User: The target is an RlpA-like protein double-psi beta-barrel domain-containing protein from Pucciniales.

Target sequence: MTTSYKAATSSIAPTTTTYEPKSTPASNPDTFSGRITWYNPSVGIGACGTANSDEDHVLALNSAQYPGQCGKKIKIKGNGKEVSATVMDECPTCGHGDLDLSPAVFKRIAELDVGTLPVTWNFV

Starting minibinder: GKSPIQREIEILKKEAREAIKELKKSGAFEGLSKKEKKRVVIEKVKEILEKYGGQPEWIFNNVTRVAIRLL

Reply: Every structure and outcome here comes from a prediction model, with nothing measured in a lab.

User: What does changing the binder's isoleucine 68 to arginine do? It sits in helix 3, grazing target Pro92.

Reply: It is predicted to weaken binding. The model cannot place this variant reliably, so contacts offer no explanation.

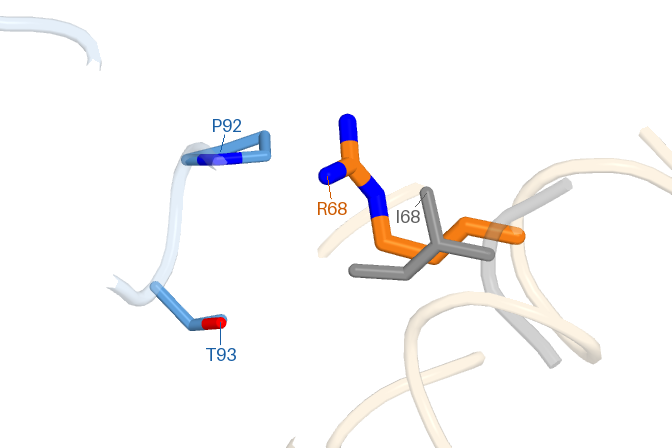
Isoleucine 68 to arginine near Pro92 and Thr93, with the old side chain gray, the new one orange and target residues blue. In every panel, a dashed line is a polar contact in that particular model; the description keeps to bonds found in a majority of the models.

User: What about serine 3 to aspartate, isoleucine 5 to valine and arginine 69 to methionine? Ser3, in a loop, and Ile5, in helix 1, contact target Asp113. Arg69, in helix 3, pairs with target Asp89 and hydrogen-bonds to the backbone of Pro41, Val43 and Gly44.

Reply: The variant underperforms in silico, and its pose is uncertain. Methionine cannot form arginine's salt bridge, and Asp3 might repel target Asp113, but neither effect is isolated.

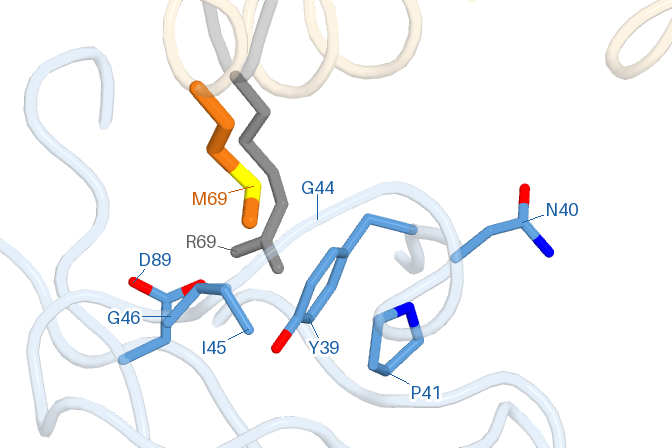
Arginine 69 to methionine near target Pro41, Gly44 and Asp89.

User: And lysine 38 to tyrosine, in helix 2? The lysine only brushes target Pro92.

Reply: This is expected to be a stronger binder and becomes the baseline. Tyr38 rests against the proline, probably helped by the broad face an aromatic ring offers.

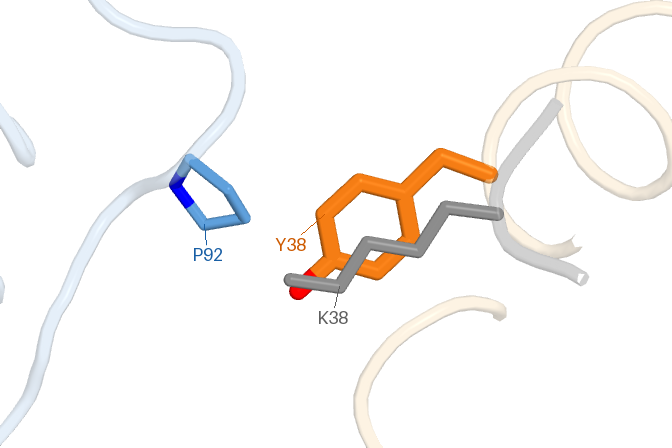
Lysine 38 to tyrosine beside target Pro92.

User: Helix 3's Trp58 lies against target Trp38, Asp113, Gly115 and Thr116. How does tryptophan 58 to valine fare?

Reply: It outperforms in silico and is carried forward. Val58 touches target Thr37, Trp38 and Gly115. Binder Gln6 trades its hydrogen bond to target Asp113 for contact with Trp38, and binder Glu57 gains a salt bridge to target Arg35. The smaller side chain may let the helix settle differently.

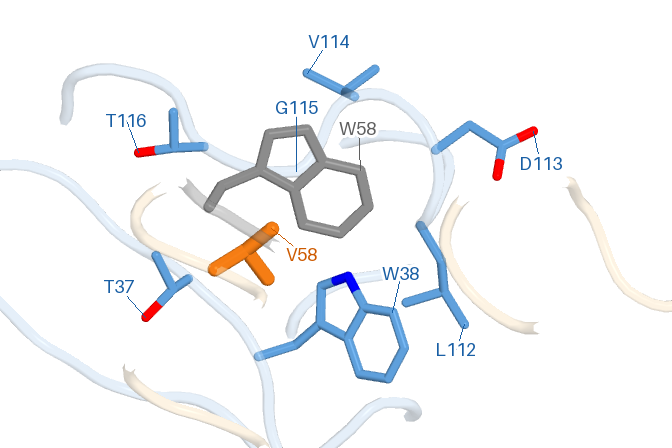
Tryptophan 58 to valine near target Thr37, Trp38 and Gly115.

User: Take lysine 13 to arginine, in helix 1, where the lysine hydrogen-bonds to target Asn40.

Reply: Predicted binding weakens. Arginine keeps that bond and adds packing against Asn40, so the contacts leave the loss unexplained.

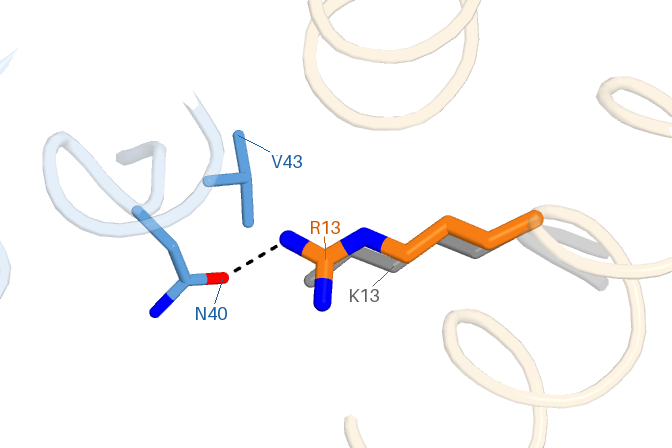
Lysine 13 to arginine near target Asn40 and Val43.

User: What of arginine 65 to lysine, in helix 3? The arginine touches target Tyr39 and Cys91 and forms salt bridges with Asp89 and Asp100.

Reply: A much weaker binder is expected, with no dependable pose. Positive charge alone seems insufficient here, and the geometry of the polar group may matter more.

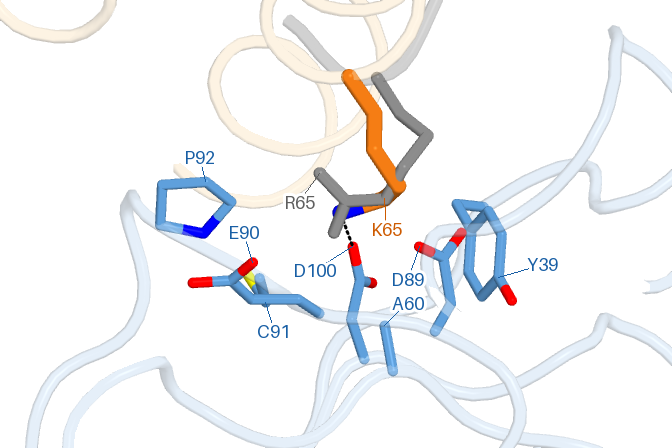
Arginine 65 to lysine near target Tyr39, Asp89 and Asp100.

User: Suppose arginine 65 to histidine comes with phenylalanine 60 to leucine. Phe60, also in helix 3, leans on target Thr93.

Reply: The pair is predicted to strengthen binding greatly and becomes the baseline. Leu60 still meets Thr93. His65 gives up the salt bridges but touches target Tyr39 and hydrogen-bonds to Asp100. Binder Ile42 and Asn61 gain contact with target Pro92 and Cys91, respectively. Two smaller side chains may allow a closer fit, though the credit cannot be divided.

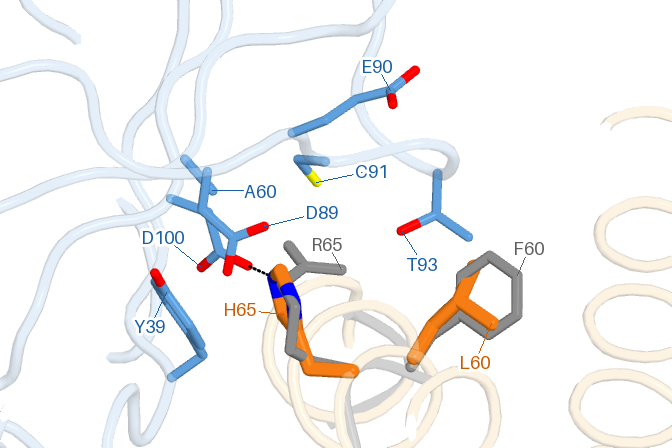
Arginine 65 to histidine and phenylalanine 60 to leucine near target Tyr39, Thr93 and Asp100.

User: How about isoleucine 5 to leucine, glutamine 6 to glutamate and isoleucine 68 to arginine? The old residues touch target Asp113, Trp38 and Pro92, respectively.

Reply: Together they underperform in silico. Those contacts persist, Leu5 also reaches target Trp38, and Arg68 adds a salt bridge to Asp89 and a hydrogen bond to Glu90's backbone. This variant alone cannot show which substitution is costly.

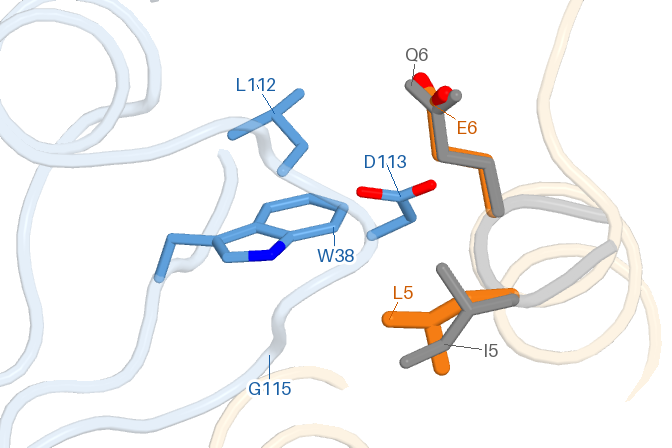
Isoleucine 5 to leucine and glutamine 6 to glutamate near target Trp38 and Asp113.

User: Then what does isoleucine 68 to arginine do alone on this baseline, where the isoleucine sits against target Pro92?

Reply: It is predicted to weaken binding sharply, although arginine keeps Pro92 and makes the same two polar links. Perhaps they do not repay the cost of stripping water from a charged group beside the proline.

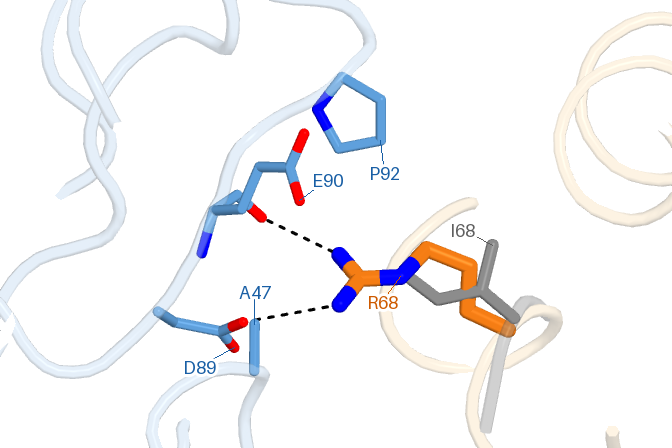
Isoleucine 68 to arginine near target Asp89, Glu90 and Pro92.

User: Ile42, in helix 2, contacts target Pro92 and Thr93. What happens with isoleucine 42 to leucine?

Reply: The variant is expected to be a far weaker binder. Leucine keeps Thr93 but loses Pro92. The two side chains are isomers, so shape is the likely cause.

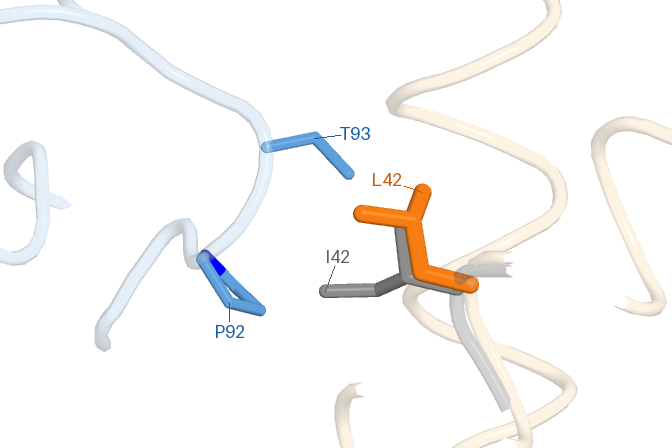
Isoleucine 42 to leucine beside target Pro92 and Thr93.

User: Consider glutamine 6 to methionine, asparagine 61 to tyrosine and isoleucine 68 to serine. Gln6 touches target Trp38, and Ile68 touches Pro92. Asn61, in helix 3, hydrogen-bonds to target Thr37 and Thr93 and contacts Cys91.

Reply: This underperforms badly in silico and yields no trustworthy pose. Tyrosine may be too large for asparagine's niche, and serine offers little nonpolar surface, but their effects cannot be separated.

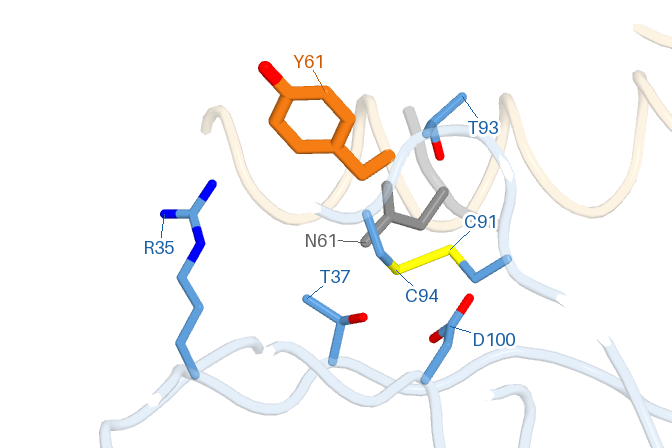
Asparagine 61 to tyrosine near target Thr37, Cys91 and Thr93.

User: And lysine 13 to arginine with isoleucine 42 to glycine, at the contacts with target Asn40 and with Pro92 and Thr93?

Reply: Predicted binding falls steeply. Arg13 keeps its hydrogen bond, but Gly42 hardly reaches Thr93, and binder Ile5 and Gln6 lose their target contacts. Removing the side chain at 42 probably adds to the penalty already seen for Arg13.

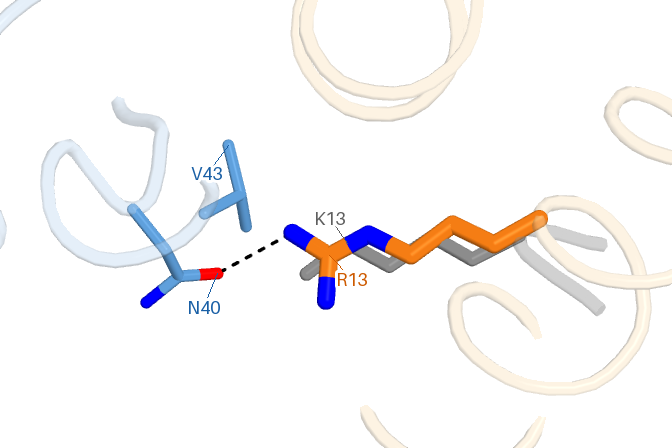
Lysine 13 to arginine near target Asn40 and Val43.

User: What about isoleucine 68 to leucine, against target Pro92?

Reply: Predicted binding is essentially unchanged, and the baseline keeps isoleucine. Leucine preserves the contact, suggesting that either nonpolar shape fits here.

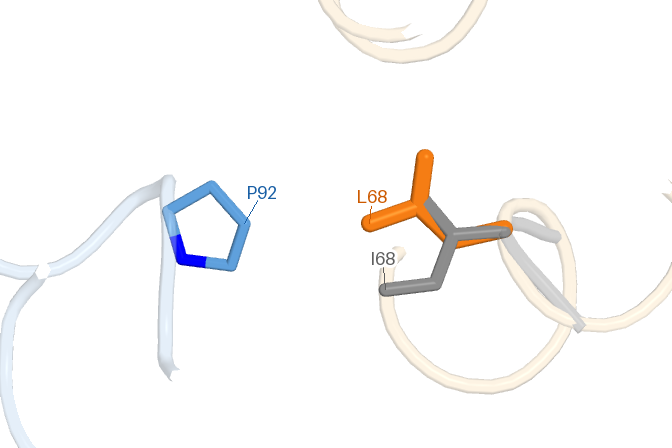
Isoleucine 68 to leucine beside target Pro92.

User: How does isoleucine 42 to glutamine do, where the isoleucine meets target Pro92 and Thr93?

Reply: A much weaker binder is expected. Glutamine touches Thr93 and hydrogen-bonds to Pro92's backbone, while binder Lys34 gains a salt bridge to target Glu90. These polar gains apparently cannot replace isoleucine's fit against the proline.

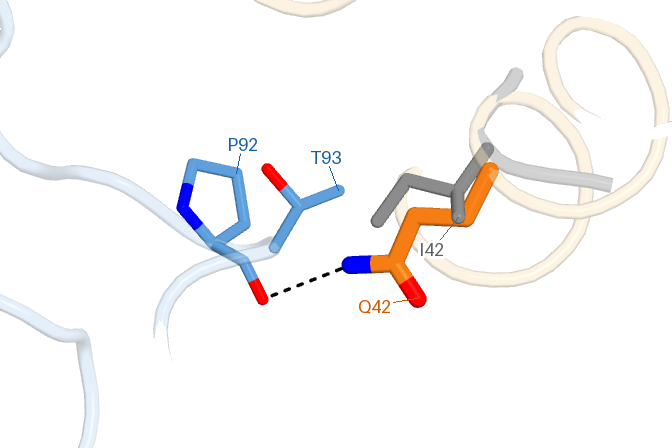
Isoleucine 42 to glutamine beside target Pro92 and Thr93.

User: Val58 lies against target Thr37, Trp38 and Gly115. What does valine 58 to phenylalanine do?

Reply: It is predicted to weaken binding substantially, despite some new contacts elsewhere. Phe58 loses target Trp38, and binder Glu57 loses target Thr37. Valine beats both aromatics tried, so this spot seems to favor a compact side chain.

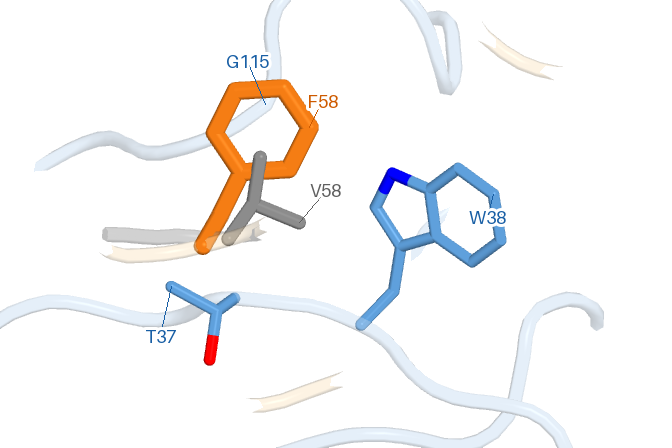
Valine 58 to phenylalanine near target Thr37, Trp38 and Gly115.

User: What about isoleucine 5 to leucine, glutamate 8 to lysine and glutamate 57 to aspartate? Ile5 touches target Asp113, and Glu8, in helix 1, has no steady contact. Glu57, in helix 3, pairs with target Arg35, touches Thr37 and lies near Asp98.

Reply: The trio outperforms in silico and becomes the baseline. Leu5 keeps Asp113, Lys8 has no lasting contact, and Asp57 loses the salt bridge and only skims Thr37. Less repulsion from target Asp98 might help, but no substitution can be credited individually.

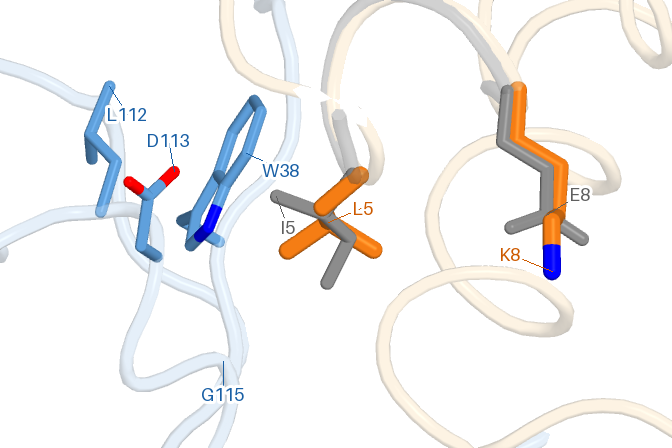
Isoleucine 5 to leucine and glutamate 8 to lysine, with target Trp38 and Asp113.

User: And isoleucine 9 to phenylalanine, lysine 34 to histidine and histidine 65 to glutamine? Ile9, in helix 1, touches target Trp38, and Lys34, in helix 2, grazes Glu90. His65 contacts target Tyr39 and hydrogen-bonds to Asp100.

Reply: This is expected to be a far weaker binder. Phe9 and His34 keep similar contacts, and Gln65 stays on Tyr39 but bonds to Glu90's backbone instead of Asp100. Binder Asp57 pairs with target Arg35, while binder Gln6 loses target Trp38. Losing the Asp100 bond is one plausible cause.

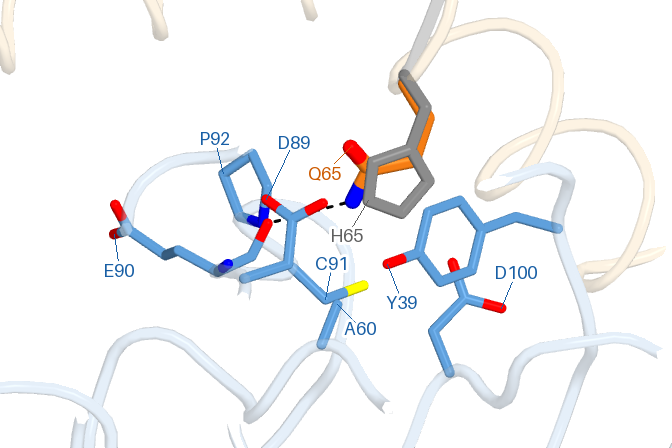
Histidine 65 to glutamine near target Tyr39, Glu90 and Asp100.

User: Which design comes out best overall?

Reply: The one carrying Leu5, Lys8, Tyr38, Asp57, Val58, Leu60 and His65. Its interface is confidently modelled, and it is predicted to bind far more strongly than the starting design.

Final sequence: GKSPLQRKIEILKKEAREAIKELKKSGAFEGLSKKEKYRVVIEKVKEILEKYGGQPDVILNNVTHVAIRLL

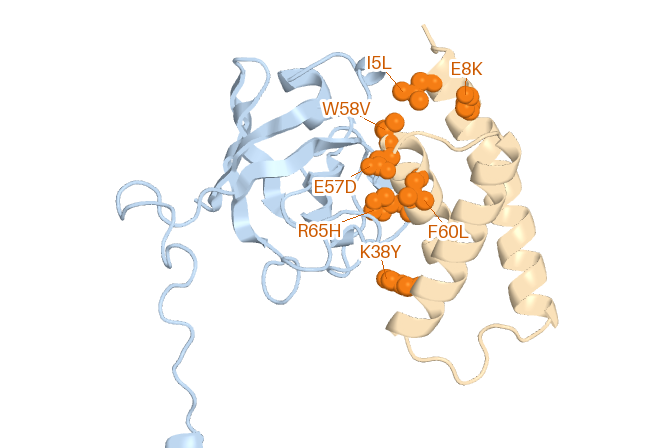
The final complex, with the target pale blue, the binder pale orange and side chains that differ from the start as orange spheres.

User: What does this target want from a binder?

Reply: The predictions favor close nonpolar contact around target Pro92 and Thr93: tyrosine at binder position 38, isoleucine specifically at 42, and isoleucine or leucine at 68. Against target Trp38, they favor a compact valine at 58. Histidine at 65, bonded to target Asp100, does well together with leucine at 60.

The best design also keeps polar anchors, with Lys13 on target Asn40, Asn61 on Thr37 and Thr93, Asn62 on Trp38's backbone, and Arg69 on Asp89 and Gly44. Of these, only Lys13 is tested alone.

The predictions disfavor arginine at 13 or 68, lysine at 65, bulky aromatics at 58, and every replacement tried at 42. Extra salt bridges appear in several variants predicted to bind more weakly, so fit seems a better guide than added charge pairs.